Client: The target is a putative acetyltransferase from Hyphomicrobiales: MYDIRHAEPSDHTAIVHLWHQGWHDAHAQLVPEGVLEYRTLECFWKWLQDSDDKLWVAVDNDVLGFVTTNGEELMKLYVLAKARGTGTAKALLQHGESQIRNNGFSEAKVFCIAGNSRAENFYLREGWVLNRTFQDQLWVPETATRNFAARTRCYRKNLISISMAES

The starting antibody Fv, numbered sequentially along each chain, is: VH: QVQLQESGPGLVKPSETLSLTCSVSGGSLSDAYLTWIRQPPGKGLEWVGYIFNSGGKVYNPSLKSRITISVAPSKNHFSLELTSMTAADTAVYYCARSTYISGTIDSYWGQGTLVTVSS VL: DIVMTQSPVSLPVTPGEPASISCNSSQSLLVSDGNALLDWYLQKPGQSPKLMIYLASQRTFGVPDRFSGSGSGTDFTLKISRVEAEDVGVYYCMQLVKAPYTFGPGTRVDIK

Predicted starting complex, target first:
């Protein structure tokens, strides 16, 4: 049985390694190969350090997954391979949706690389709707000699339900 | 508990390719970093590289053109190939599995296998 | 590459007395507030290295509390409050901030 709570500093190592492993699992074959040198553990530590996202973990002695939000956007959602198919990703997604709604937004958005079928199918099953597809610039440090882009999809979800009052 | 065991030849001729296998018991290859480390006789430790998840890899740049690390998930093994061996590659080779799932880091090493490069 | 140094090279100790080992890195190992990516390993004679301390100060399961790690940034210390015979071996620090991950040259702890 897992609990969903705010992340604490003692969770950061688990989050960064989960993020590093999950990012490469989901994206390494979908982005230009030259991006991969800029998706290192050092990079993910830096992003965590600099982030102002709201950050929650699903925990059952282990950190099974995490979710982050910023404003109306669900920014990150990753779960361990062993936590797939257990409902953990759904619970984290629903928590992120609730946090966005509680912060005053009636609609949420999420971005993922086009062709990440696990993520796209998951969002569709959870009631998100494809909004648009576009070329998005992929982050690289200012010292990089090239810029990179990938096809990216924005999904949106209406967070307000009026049916609860009539059930 | 998690246990790792290296296997492969103890003697390799110069210019040939070293091939080592690490068998893992008591733990999955998923959600882990699967690492090779070596130690030349009487010297310190050198990180060779690792593989993680479905094929993410990081190799020591000093060896990068000569290294291939791979997984055999059906056998719960991972392996190291190091080409163009020289006397400088003589070392004890360790495999290791590390996980960062809990608040406590798990890091388990094999017992090591000596590889000597000799004509 | 991040260069790791250790002192002393060799540390003869009397059982029951304290020991202190220093590790220094060529650049900061701090990655977030309170998190420095510095490991300490002990390699006992004839054995493979064993992780003793992670995140500069956290003991792994089964490591006695006489072992303590401290430091931040570029300067780190491993202390053994009362050395026992089984503590003999070579102690290595290792940075995990940036590949290639690098070890210090080792500090040999021996009984006098």
């Amino acid at each position: 049985m897992y609990d969903i709570r705010h992340a604490e500093p003692s969770d950061h190592t688990a989050i960064v390694h989960l993020w590093h492993q999950g990012w490469h699992d989901a994206h390494a074959q979908l982005v230009p190969e030259g991006v991969l040198e800029y998706r290192t553990l050092e990079c993910f530590w830096k992003w965590l350090q600099d982030s102002d996202d709201k950050l929650w973990v699903a925990v059952d002695n282990d950190v099974l997954g995490f979710v982050t939000t910023n404003g109306e956007e669900l920014m990150k959602l990753y779960v361990l391979a062993k936590a797939r198919g257990t409902g953990t990703a759904k619970a984290l997604l629903q928590h992120g949706e609730s946090q966005i709604r509680n912060n005053g937004f009636s609609e949420a958005k999420v971005f993922c690389i086009a062709g990440n079928s696990r993520a796209e199918n998951f969002y569709l099953r959870e009631g998100w709707v494809l909004n648009r597809t576009f070329q998005d610039q992929l982050w690289v440090p200012e010292t990089a000699t090239r810029n990179f882009a990938a096809r990216t999809r924005c999904y949106r979800k209406n967070l307000i339900s009026i049916s609860m009052a009539e059930s | 508990q998690v246990q790792l065991q290296e296997s492969g030849p103890g003697l390799v001729k110069p210019s040939e390719t070293l091939s080592l296998t690490c068998s893992v018991s008591g733990g999955s290859l998923s959600d882990a970093y699967l690492t090779w480390i070596r130690q030349p006789p009487g010297k310190g430790l050198e990180w060779v590289g690792y593989i993680f998840n479905s094929g993410g890899k990081v190799y020591n740049p000093s060896l990068k053109s000569r290294i291939t690390i791979s997984v055999a998930p059906s056998k719960n093994h991972f392996s190291l190939e190091l080409t163009s061996m020289t006397a400088a590659d003589t070392a004890v080779y360790y495999c290791a599995r590390s996980t960062y799932i809990s608040g406590t880091i798990d890091s388990y090493w094999g017992q090591g296998t000596l590889v000597t490069v000799s004509s | 590459d991040i260069v790791m140094t250790q002192s002393p090279v060799s540390l003869p100790v009397t059982p029951g007395e304290p020991a202190s080992i220093s590790c220094n890195s060529s650049q900061s190992l701090l990655v977030s507030d309170g998190n420095a990516l510095l490991d300490w390993y002990l390699q006992k004679p004839g054995q493979s290295p064993k992780l003793m301390i992670y995140l500069a100060s956290q003991r792994t399961f089964g490591v006695p509390d006489r072992f303590s790690g401290s430091g931040s940034g570029t300067d780190f210390t491993l202390k053994i409050s009362r050395v026992e015979a089984e503590d003999v071996g070579v102690y290595y620090c290792m940075q995990l901030v940036k590949a290639p991950y690098t070890f210090g040259p080792g500090t040999r702890v021996d009984i006098k």

Where does it sit?

Consultant: On a mostly helical surface. The heavy-chain loops cover target His17, His20, Gln21 and Asp25 and reach Asp62 and Leu80 to Lys82, while light-chain CDR-L1 meets target Trp45. Every structure and effect on binding here is computed, not measured.

Client: The first trial puts lysine in place of light-chain Asn35, which has no steady target contact. Is weaker binding predicted?

Consultant: No, better binding is predicted, and this becomes the baseline. The lysine lies against target Trp45, and light-chain Leu55 joins it there. Lysine's long hydrocarbon stem probably suits the broad indole ring.

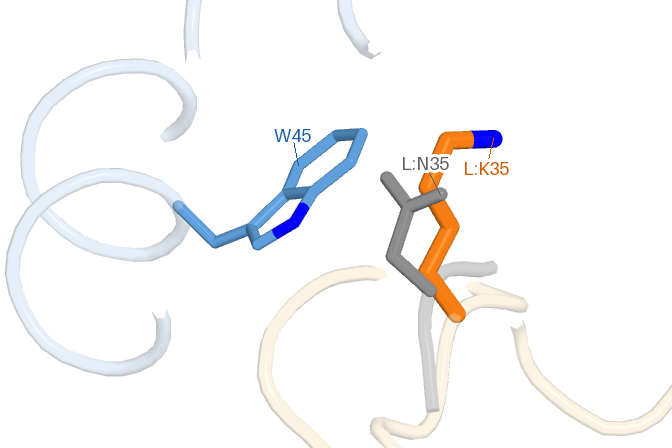
Lysine in place of light-chain Asn35 beside target Trp45, with the old side chain gray, the new orange and target residues blue. In every panel, a dashed line is a polar contact in that particular model; the text counts only contacts that most of the models share.

Client: Take arginine in place of heavy-chain Tyr33, leucine in place of heavy-chain Ser54 and phenylalanine in place of light-chain Leu30. The tyrosine hydrogen-bonds to target His17 and His20, the serine bonds to Asp25, and Leu30 grazes target Lys46. What happens to predicted affinity?

Consultant: Predicted affinity falls sharply, and the pose changes. The arginine only brushes target Leu41, the phenylalanine brushes Gln49, and the leucine finds no steady partner. Losing those hydrogen bonds may matter, but no substitution is isolated.

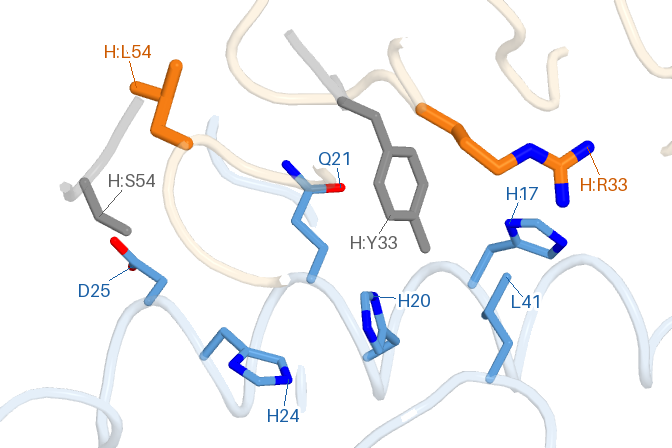
Arginine and leucine in place of heavy-chain Tyr33 and Ser54, with target His17, His20, Asp25 and Leu41.

Client: How does serine in place of heavy-chain Gly56, which makes no steady contact, affect recognition?

Consultant: Predicted recognition suffers badly, and no reliable pose emerges. Contacts don't explain it; perhaps this CDR-H2 position needs glycine's backbone freedom.

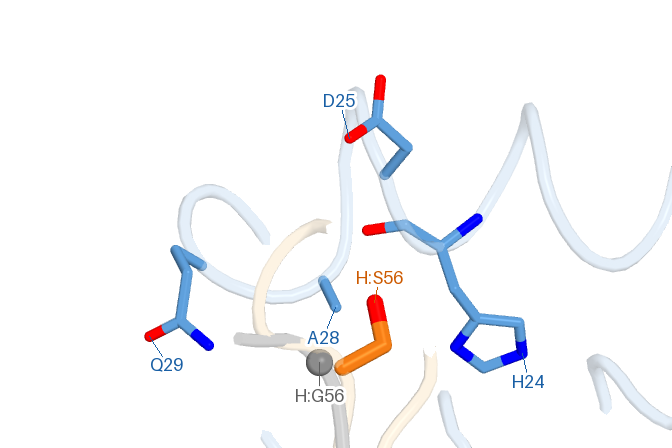
Serine in place of heavy-chain Gly56, laid onto the baseline pose near target His24, Asp25, Ala28 and Gln29.

Client: Heavy-chain Asp31 hydrogen-bonds to the backbone of target Ala81 and Lys82, and heavy-chain Gly103 skims target Ser10. Do proline in place of Asp31 and serine in place of Gly103 make the binder less effective?

Consultant: Yes, far less in the prediction, which settles on no clear placement. Proline cannot make aspartate's side-chain bonds, though either substitution could be responsible.

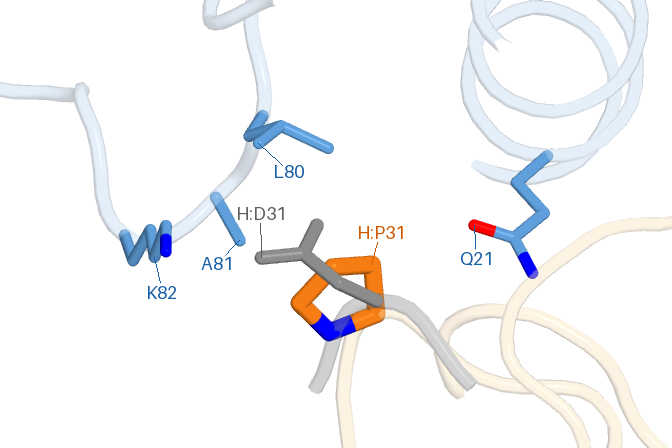
Proline in place of heavy-chain Asp31, laid onto the baseline pose near target Leu80, Ala81 and Lys82.

Client: How would binding shift with aspartate in place of heavy-chain Ser30, which just reaches target Ala81?

Consultant: It is predicted to hold steady, so the baseline stays. The aspartate rests against Ala81, apparently adding little.

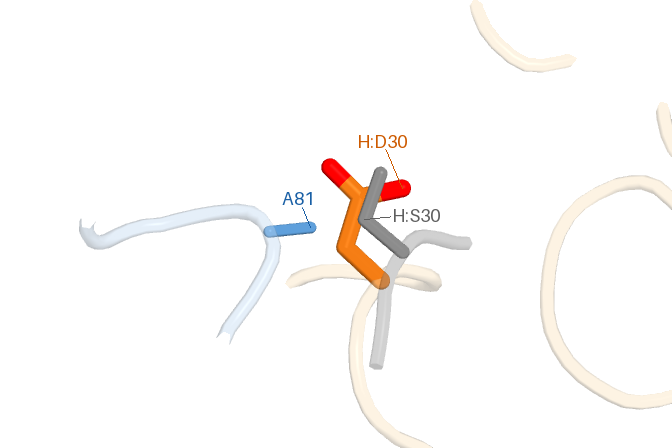
Aspartate in place of heavy-chain Ser30 beside target Ala81.

Client: Is weaker binding expected with lysine in place of heavy-chain Gly56 and arginine in place of heavy-chain Tyr100, which lies against target His17?

Consultant: Yes, much weaker binding is predicted. The lysine meets target Ala28, Gln29 and Leu36, and the arginine forms a salt bridge with Glu37, but in a different pose. These contacts probably fail to compensate for the original fit.

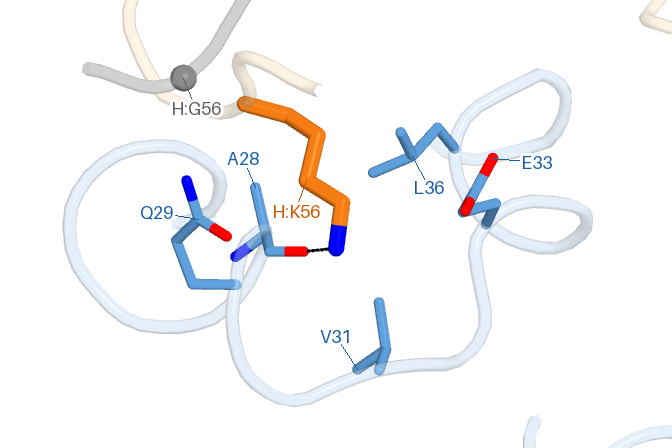
Lysine in place of heavy-chain Gly56 near target Ala28, Gln29 and Leu36.

Client: What do glycine in place of heavy-chain Ser54 and leucine in place of heavy-chain Ile105 do to predicted affinity? The serine bonds to target Asp25; the isoleucine has no steady contact.

Consultant: They raise predicted affinity, and both enter the baseline. The glycine bonds to Asp25 through its backbone, and the leucine grazes target His17. Light-chain Ser32 also gains contact with target Trp45 and a hydrogen bond to Gln49. The loops may seat better, though the credit can't be divided.

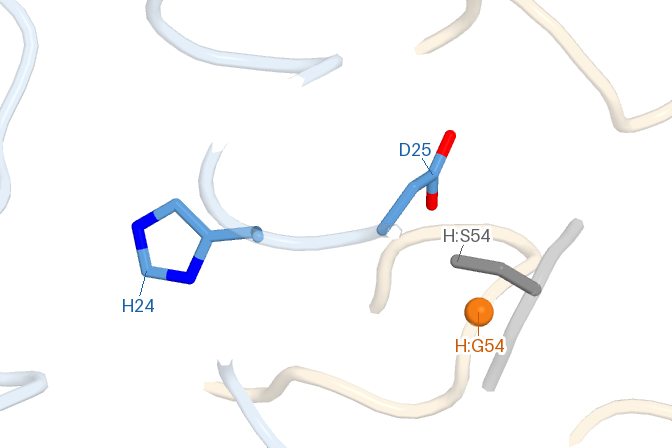
Glycine in place of heavy-chain Ser54 near target His24 and Asp25.

Client: Heavy-chain Tyr50 brushes target His20, and light-chain Val97 sits against target Glu42. How does recognition fare with valine in place of Tyr50 and leucine in place of Val97?

Consultant: It is predicted to suffer greatly. The pose changes, leaving the new valine without a steady partner and the leucine skimming target Glu166. The tyrosine's bulk may support neighbouring loops, but it isn't tested alone.

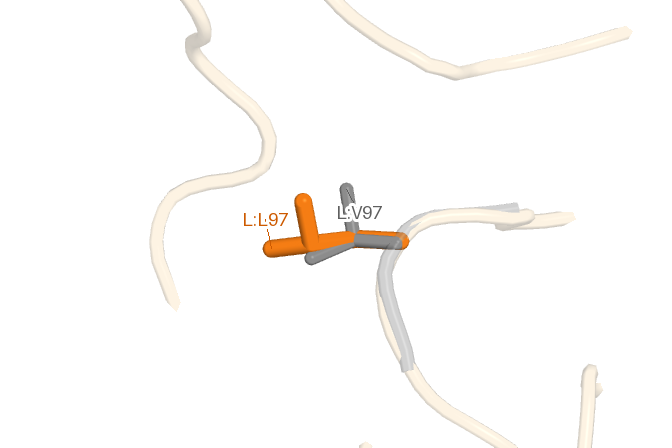
Leucine in place of light-chain Val97, with no target residue close enough to draw.

Client: Do histidine in place of heavy-chain Gly56 and arginine in place of light-chain Asp33 make the binder less effective? The glycine now grazes target His24, Ala28 and Gln29, and the aspartate's backbone bonds to target Gln49.

Consultant: Yes, the prediction is far worse. The histidine bonds to target His24 and the arginine keeps the backbone bond, but heavy-chain Gly54 loses target Asp25, and light-chain Ser32 loses its Trp45 contact and Gln49 bond. A side chain at position 56 may again disturb CDR-H2.

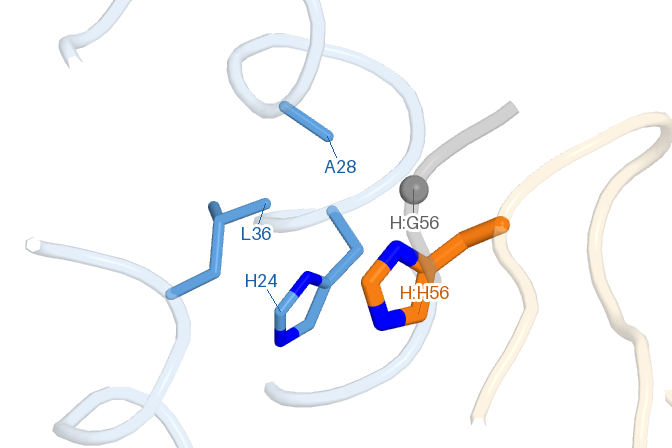
Histidine in place of heavy-chain Gly56 near target His24, Ala28 and Leu36.

Client: How would binding shift with glutamine in place of heavy-chain Ser102 and phenylalanine in place of light-chain Val97? The serine bonds to target Asp62 through backbone and side chain; the valine touches Glu42.

Consultant: No real shift is predicted, so neither is adopted here. The glutamine keeps only the backbone bond, and the phenylalanine still touches Glu42. The serine's hydroxyl seems dispensable.

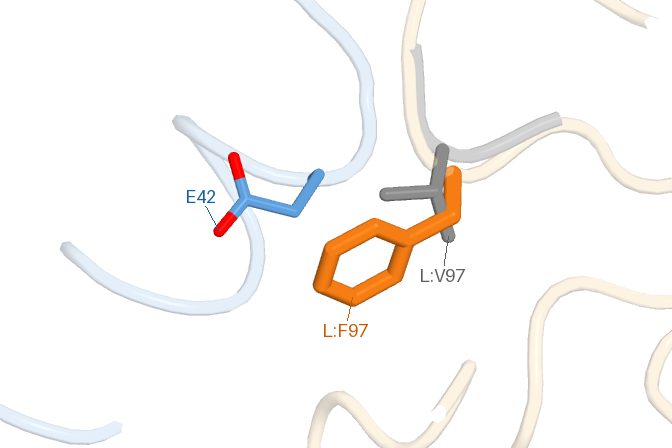
Phenylalanine in place of light-chain Val97 beside target Glu42.

Client: Take three heavy-chain substitutions: arginine in place of Tyr33, tyrosine in place of Gly56 and phenylalanine in place of Ile101, which skims target Asp62. Is this variant expected to bind less well than the baseline?

Consultant: Yes, far weaker binding is predicted, with no dependable pose. Losing Tyr33's bonds to the target histidines and altering Gly56 are both plausible causes; the phenylalanine can't be judged separately.

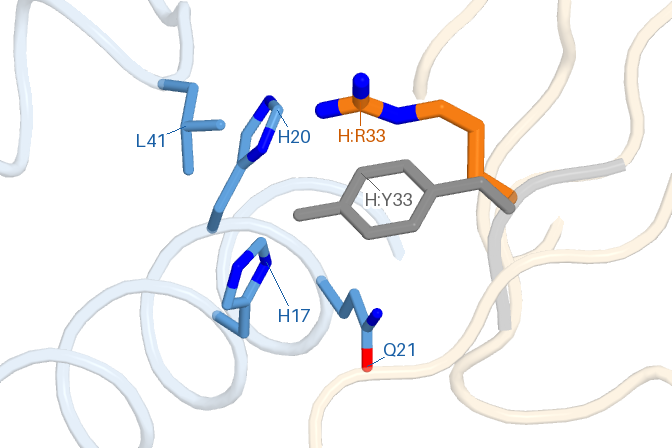
Arginine in place of heavy-chain Tyr33, laid onto the baseline pose near target His17, His20 and Gln21.

Client: What does valine in place of light-chain Leu55, which rests on target Thr13 and Trp45, do to predicted affinity?

Consultant: It lowers predicted affinity steeply. Valine holds neither contact, and light-chain Ser32 and Asp33 lose their bonds to target Gln49, although Asp33 gains one to His12. Valine, a carbon shorter, probably cannot span the gap.

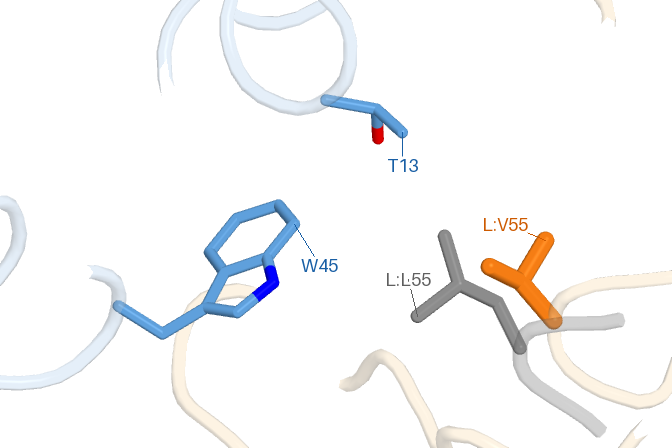
Valine in place of light-chain Leu55 near target Thr13 and Trp45.

Client: How is recognition affected by serine in place of heavy-chain Asn53, which grazes target Asp25, plus phenylalanine in place of light-chain Val97, against Glu42?

Consultant: Predicted recognition looks essentially the same, and the baseline stands. Both positions keep their contacts, suggesting some tolerance, although two light-chain bonds to target Gln49 disappear.

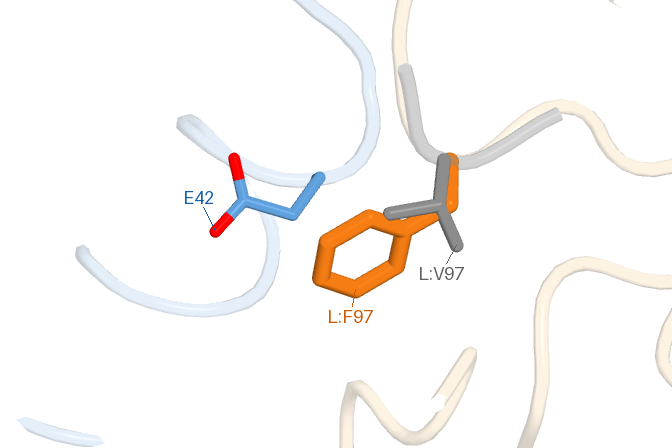
Phenylalanine in place of light-chain Val97 next to target Glu42.

Client: Consider threonine in place of heavy-chain Ser98, which brushes target Gln21; glutamine in place of heavy-chain Ser102, bonded to Asp62; and leucine in place of light-chain Ala99, which lacks steady contact. Is the binder less effective?

Consultant: No, it is predicted to be more effective, and all three are kept. The threonine still brushes Gln21, and the glutamine retains the backbone bond. The leucine reaches target Glu37, light-chain Lys98 forms a salt bridge with Glu42, and heavy-chain Leu105 settles against His17. Closer CDR-L3 contact may explain the gain, though no substitution is isolated.

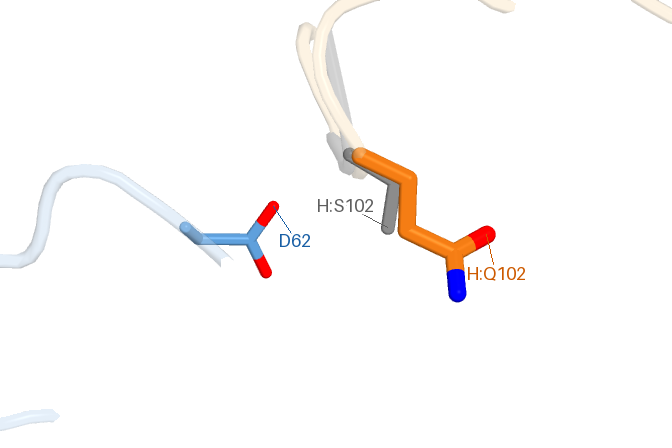
Glutamine in place of heavy-chain Ser102 beside target Asp62.

Client: Which design is best overall?

Consultant: That one, predicted to bind far better than the start, with a confidently modelled interface: VH: QVQLQESGPGLVKPSETLSLTCSVSGGSLSDAYLTWIRQPPGKGLEWVGYIFNGGGKVYNPSLKSRITISVAPSKNHFSLELTSMTAADTAVYYCARTTYIQGTLDSYWGQGTLVTVSS VL: DIVMTQSPVSLPVTPGEPASISCNSSQSLLVSDGKALLDWYLQKPGQSPKLMIYLASQRTFGVPDRFSGSGSGTDFTLKISRVEAEDVGVYYCMQLVKLPYTFGPGTRVDIK

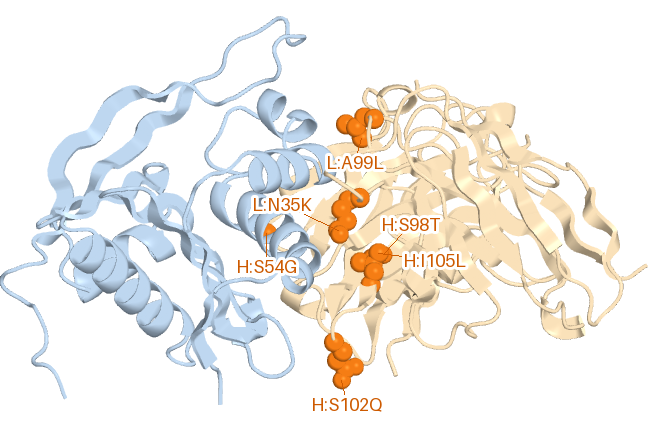
The final complex, target pale blue and binder pale orange, with side chains that differ from the start as orange spheres.

Client: What does this target want from a binder?

Consultant: The predictions favor aromatics along the target helix from Thr13 to His24: heavy-chain Tyr33, which also hydrogen-bonds to the histidines, Phe52 and Tyr100. They favor aliphatic cover for target Trp45 from light-chain Val31, Leu37, Leu55 and the stem of Lys35.

Around these, heavy-chain Asp31 bonds to the target backbone at Ala81 and Lys82, while heavy-chain Gly54 and Gln102 use their own backbones to hold target Asp25 and Asp62. Target Glu37 and Glu42 pair with heavy-chain Lys64 and light-chain Lys98, and light-chain Leu99 adds packing on Glu37.

The predictions most clearly disfavor replacing heavy-chain Gly56 or shortening light-chain Leu55. Replacing heavy-chain Asp31, Tyr33, Tyr50 or Tyr100 also looks risky, though each is changed only in combination.